# Side-chain recognition in a minibinder for Darcynin

The target is Darcynin, from *Chromobacterium violaceum*.

Target sequence: MKPIYARYPEVRMRWFDAEAFSARCSDVAMFETESVPAFYYLIDALRDSPLMTEPYFEFVDIIPAVEDGFRDYDAQLAQ

Starting binder sequence: SPFIFFLQLKMSSDDHEEVAKAFVEVFEKHPQNLDAFYNEGDLEAMRRKMKKLAERAGTPKAEAALARYEELQAEVIAAN

All structures and effects here come from computing and comparing predicted interfaces, and none is measured.

## 1. L9→F and N33→Y

Under L9→F and N33→Y, predicted binding to the target is better. On the binder's strand, F9 keeps leucine's contacts with target W15, M52, F57 and F59 and adds D27 and L46. In binder helix 2, N33 only grazes target M13 and L42, whereas Y33 packs against both, reaches target F31 and hydrogen-bonds to the L42 backbone. Either ring could help by covering more nonpolar surface. Both edits enter the running best.

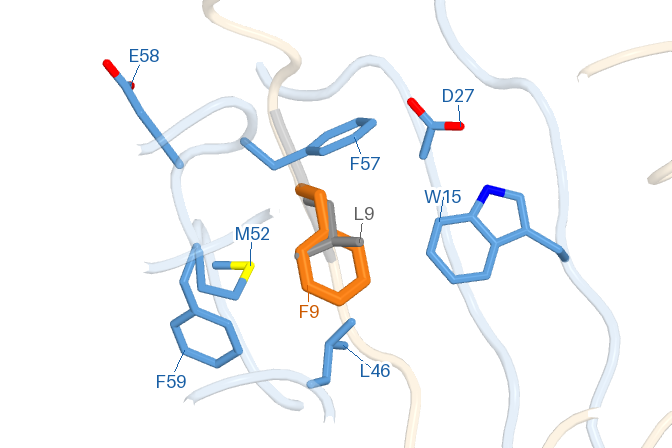
Binder L9→F near target W15, L46, M52, F57 and F59, with the old side chain gray, the new one orange and target residues blue. These views use one predicted model apiece and draw its polar contacts as dashes; some don't hold up in repeat predictions, and the text doesn't count them.

## 2. F37→L

What the F37→L mutant does to predicted binding, relative to the running best, is essentially nothing. Either side chain in this binder loop rests against target M13, suggesting that the contact needs no aromatic ring. F37 stays.

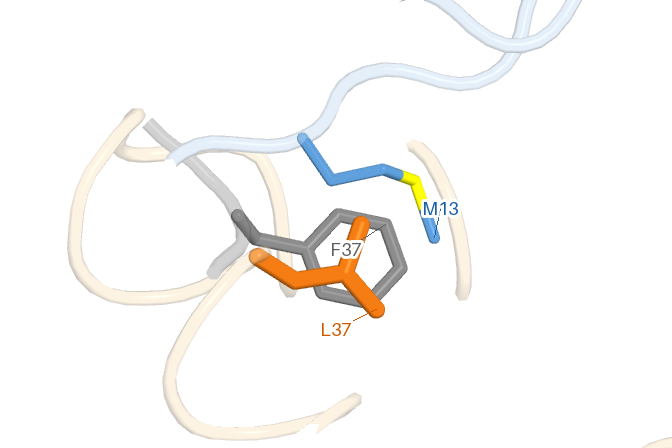
Binder F37→L beside target M13.

## 3. M11→Q, S12→V and H30→N

Here's the takeaway for M11→Q, S12→V and H30→N: predicted binding improves slightly. At the end of the binder's strand, Q11 preserves methionine's contacts with target S26 and F57. In the adjoining loop, V12 gives up serine's side-chain hydrogen bond to the target Y56 backbone but extends its packing from target E58 to P55, Y56 and F57. Binder loop residue N30 loses histidine's hydrogen bond to target Y41 and stays against A45.

Valine's broader packing may outweigh the lost bonds, though its effect is not isolated. All three edits are carried forward.

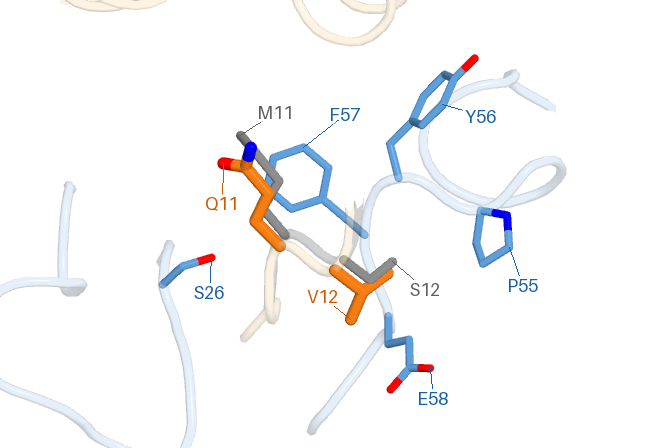
Binder S12→V and M11→Q with target S26, P55, Y56, F57 and E58.

## 4. E18→S and A22→W

Under E18→S and A22→W, modelled binding is far worse. Both lie in binder helix 1, where position 18 touches target Y56 before and after. The small A22 fits against target P50, L51 and Y56. Tryptophan leaves P50, reaches target F57 and hydrogen-bonds to the L51 backbone, while the binder's strand loses contact with target I43, L46 and M52. The bulky ring may wedge the surfaces apart, although S18 could contribute. Neither edit is kept.

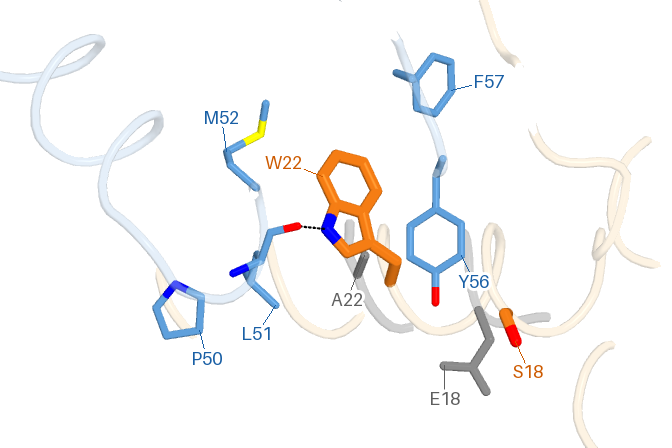
Binder A22→W and E18→S near target P50, L51, Y56 and F57.

## 5. L7→Y

Relative to the running best, the L7→Y mutant does essentially nothing to computed binding. This binder strand position still meets target F31, I43, F59 and I62, losing F39 but gaining a hydrogen bond to target R47. The site apparently has room for a ring, with the new bond perhaps offsetting lost packing. L7 remains.

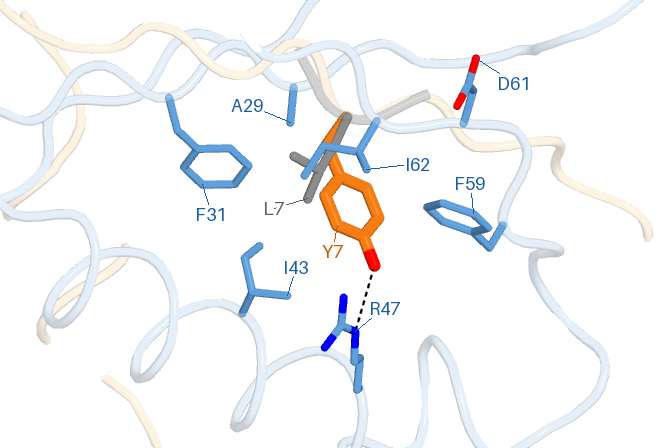
Binder L7→Y among target F31, I43, R47, F59 and I62.

## 6. F23→H and D42→E

The takeaway for F23→H and D42→E is that predicted binding deteriorates. In binder helix 1, F23 lies against target W15, L51 and F57, and the smaller, more polar histidine loses W15. Binder L7 also sheds contacts. In binder helix 3, E42 preserves aspartate's salt bridge to target R14, so disruption of the hydrophobic cluster seems the likelier cause. Both edits are dropped.

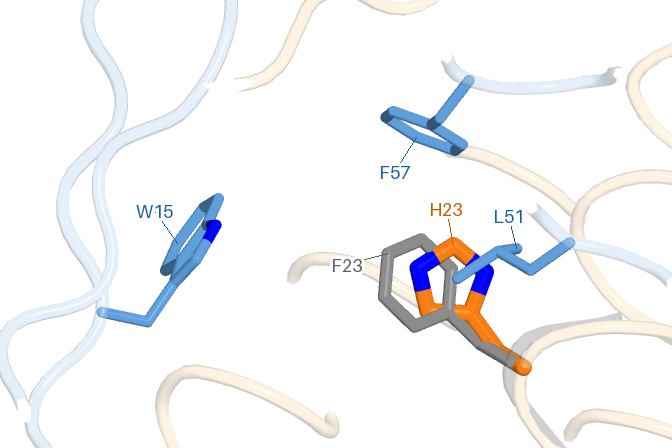
Binder F23→H with target W15, L51 and F57.

## 7. Y38→Q

Under Y38→Q, expected binding is practically unaffected. In this binder loop, glutamine retains tyrosine's hydrogen bond to target E32 and its packing against R12 and R14, but loses target M13 and M30. The ring's extra contacts therefore seem to add little. The running best keeps Y38.

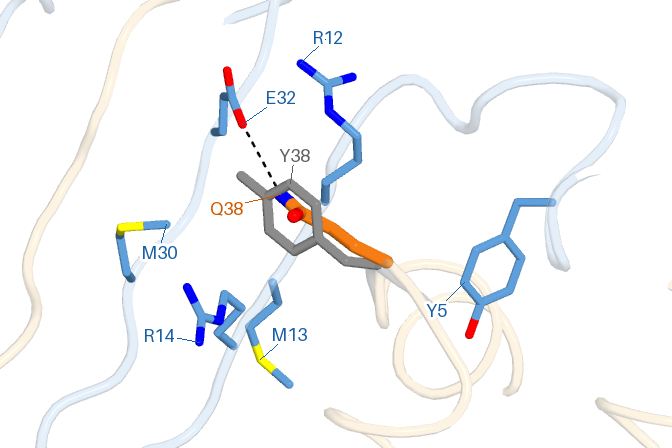
Binder Y38→Q near target R12, M13, R14, M30 and E32.

## 8. Q8→S, V12→R and F23→Y

What the mutant with Q8→S, V12→R and F23→Y does to predicted binding is reduce it. On the binder's strand, S8 gains a hydrogen bond to the target D61 backbone but stops packing against V60. Binder R12 trades valine's packing against target P55, Y56 and F57 for a salt bridge to E58. Binder Y23 keeps phenylalanine's partners while bringing a hydroxyl into nonpolar surroundings. Lost packing or the cost of burying that hydroxyl could explain the decline. None of these edits is retained.

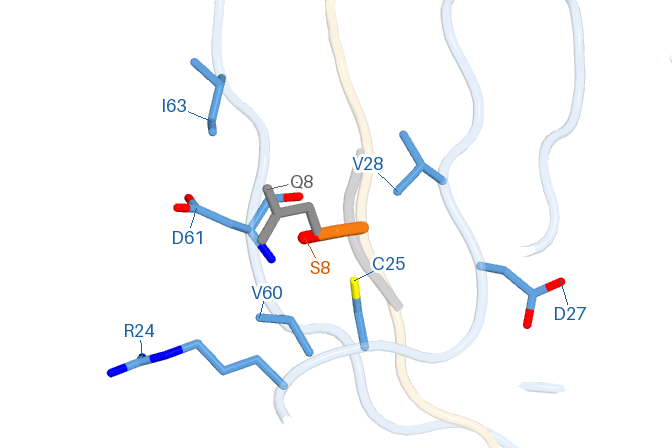
Binder Q8→S near target C25, V60 and D61.

## 9. K10→R and Q11→N

Here's the takeaway for K10→R and Q11→N: modelled binding holds steady. On the binder's strand, R10 exchanges lysine's contact with target C25 for a hydrogen bond to the target R24 backbone and a salt bridge to E58. Binder N11 keeps glutamine's contacts and adds a bond to the target Y56 backbone. Such polar interactions compete with water, which may explain why they bring no gain. The running best is unchanged.

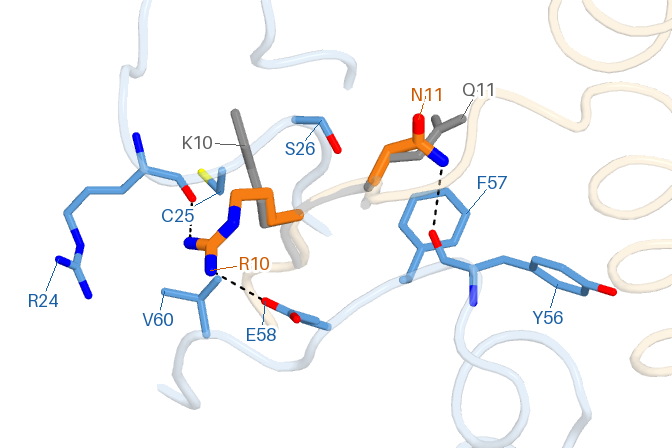
Binder K10→R and Q11→N with target R24, C25, Y56 and E58.

## 10. Q8→P and D35→Q

Under Q8→P and D35→Q, computed binding is about the same. Binder P8, which has no amide hydrogen, loses the backbone bond to target D61 but keeps the one to V60 and packs against both. In binder helix 2, Q35 forfeits the salt bridge to target R7 and only brushes Y5 and P9. New backbone bonds from binder F37 and Y38 to target Y5 may compensate, but the contacts do not clearly explain the tolerance. Neither edit is adopted.

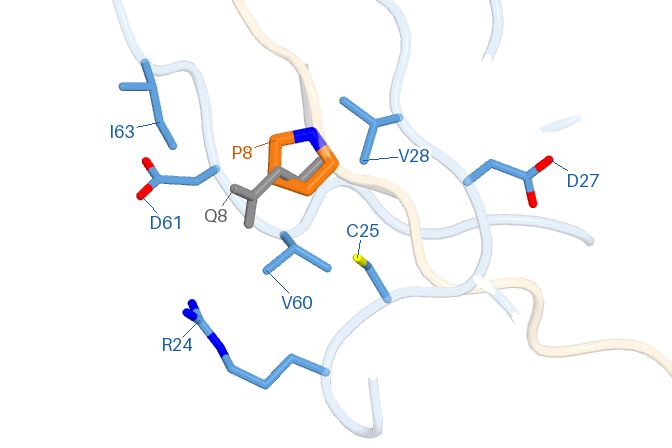
Binder Q8→P near target C25, V60 and D61.

## 11. P2→H, A36→I and Y38→W

Relative to the running best, the mutant with P2→H, A36→I and Y38→W reduces predicted binding sharply. In the binder's opening loop, H2 adds hydrogen bonds to proline's target partners, E32 and E34, and reaches Y8 and E67. In binder helix 2, I36 packs against target V11, M13 and F31 instead of R12. Binder W38 loses tyrosine's hydrogen bond to target E32 but gains backbone bonds to R12 and M13.

Elsewhere, binder F9 parts from target W15, and binder S13 loses its backbone bond to target Y56. The larger side chains may gain local contacts at the expense of overall fit. All three are discarded.

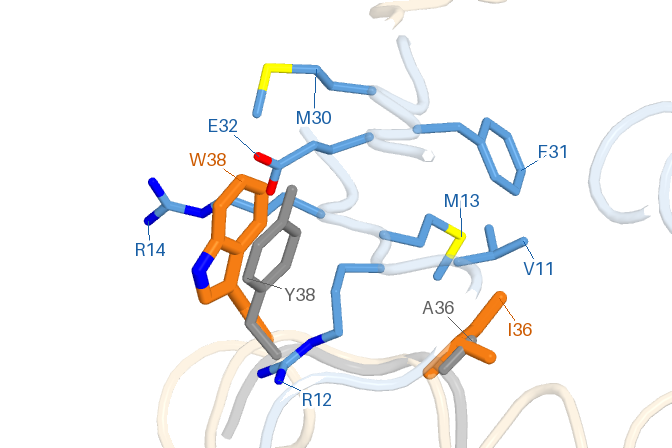
Binder Y38→W and A36→I with target V11, R12, M13, R14, F31 and E32.

## 12. F9→L

The takeaway for F9→L is that predicted binding improves slightly. Restoring leucine to the binder's strand gives up target D27 and L46 while keeping W15, M52, F57 and F59. Leucine may fit this pocket more comfortably, though its contacts alone do not show why. The result also points to N33→Y as the source of the first mutant's gain. L9 joins the running best.

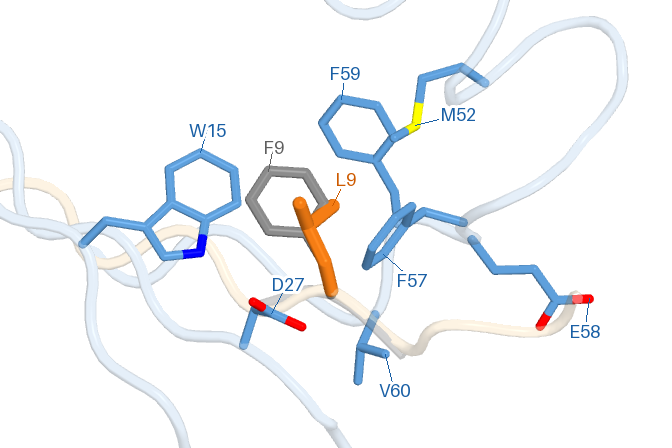
Binder F9→L among target W15, M52, F57 and F59.

## 13. N30→I and D42→E

Under N30→I and D42→E, expected binding is essentially unaffected. Binder I30 packs against target A45, which N30 now only skims, and binder E42 keeps the salt bridge to target R14 while adding packing there. Unless the effects cancel, both edits are neutral, which further implicates F23→H in mutant 6. Neither is carried forward.

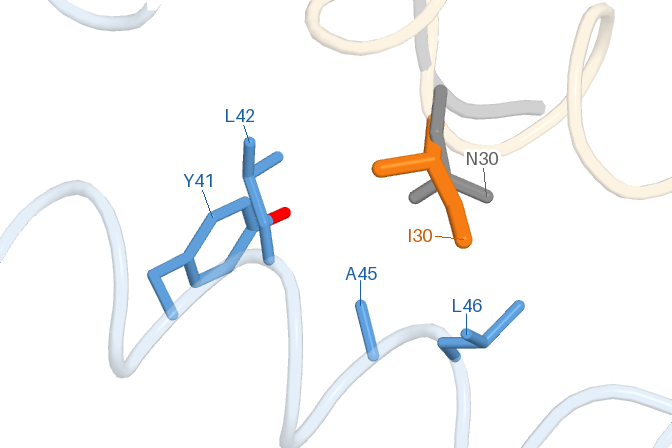
Binder N30→I near target Y41, L42, A45 and L46.

## 14. P2→H, F5→I and A36→L

What the mutant with P2→H, F5→I and A36→L does to modelled binding is reduce it. Binder H2 again adds hydrogen bonds to target glutamates. On the binder's strand, I5 keeps target F39 and P64 and adds packing against F31, but loses T33, V36 and I62. Binder L36 exchanges target R12 for V11 and L42.

Losing the ring may matter. However, this mutant shares H2, an enlarged position 36 and the loss of binder S13's backbone bond with mutant 11, so the cause remains unresolved. The running best stands.

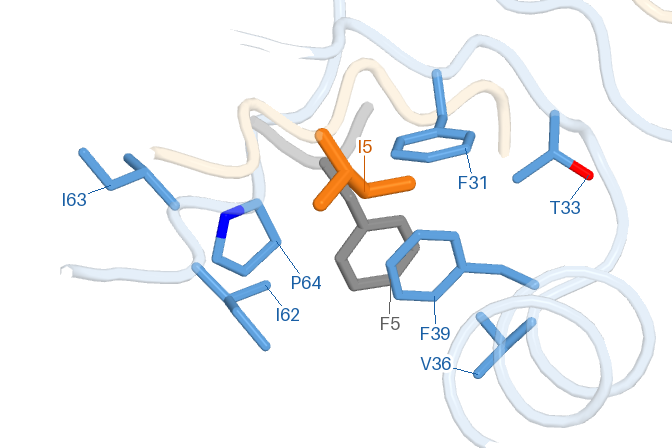
Binder F5→I among target F31, T33, V36, F39, I62 and P64.

## What the target asks of a binder

The best design is mutant 12, which carries M11→Q, S12→V, H30→N and N33→Y and is predicted to bind far better than the start.

Final binder sequence: SPFIFFLQLKQVSDDHEEVAKAFVEVFEKNPQYLDAFYNEGDLEAMRRKMKKLAERAGTPKAEAALARYEELQAEVIAAN

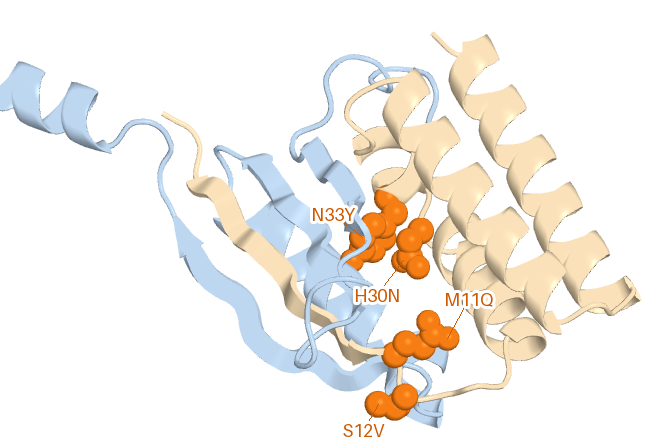
The final complex, with the target pale blue, the binder pale orange and side chains that differ from the start as orange spheres.

The predictions favor a binder strand, spanning positions 3 to 11, that pairs with the target's backbone and presents hydrophobic side chains at F5, L7 and L9. Position 7 also accepts tyrosine, while position 9 slightly prefers leucine to phenylalanine. Around the strand, they appear to favor binder V12 against target P55 to E58, a small residue at binder position 22, nonpolar binder F23 against target W15, and binder Y33 against target M13, F31 and L42. These preferences, like that for F5, are inferred from combined edits.

Binder positions 10, 11, 30, 35, 37 and 42 tolerate the substitutions tried, as position 38 does glutamine, and extra polar bonds bring no reliable gain. The predictions disfavor combinations that add bulk at binder position 22 or 36, put histidine at 2 or tryptophan at 38, make 23 more polar, place arginine at 12 or remove the ring at 5.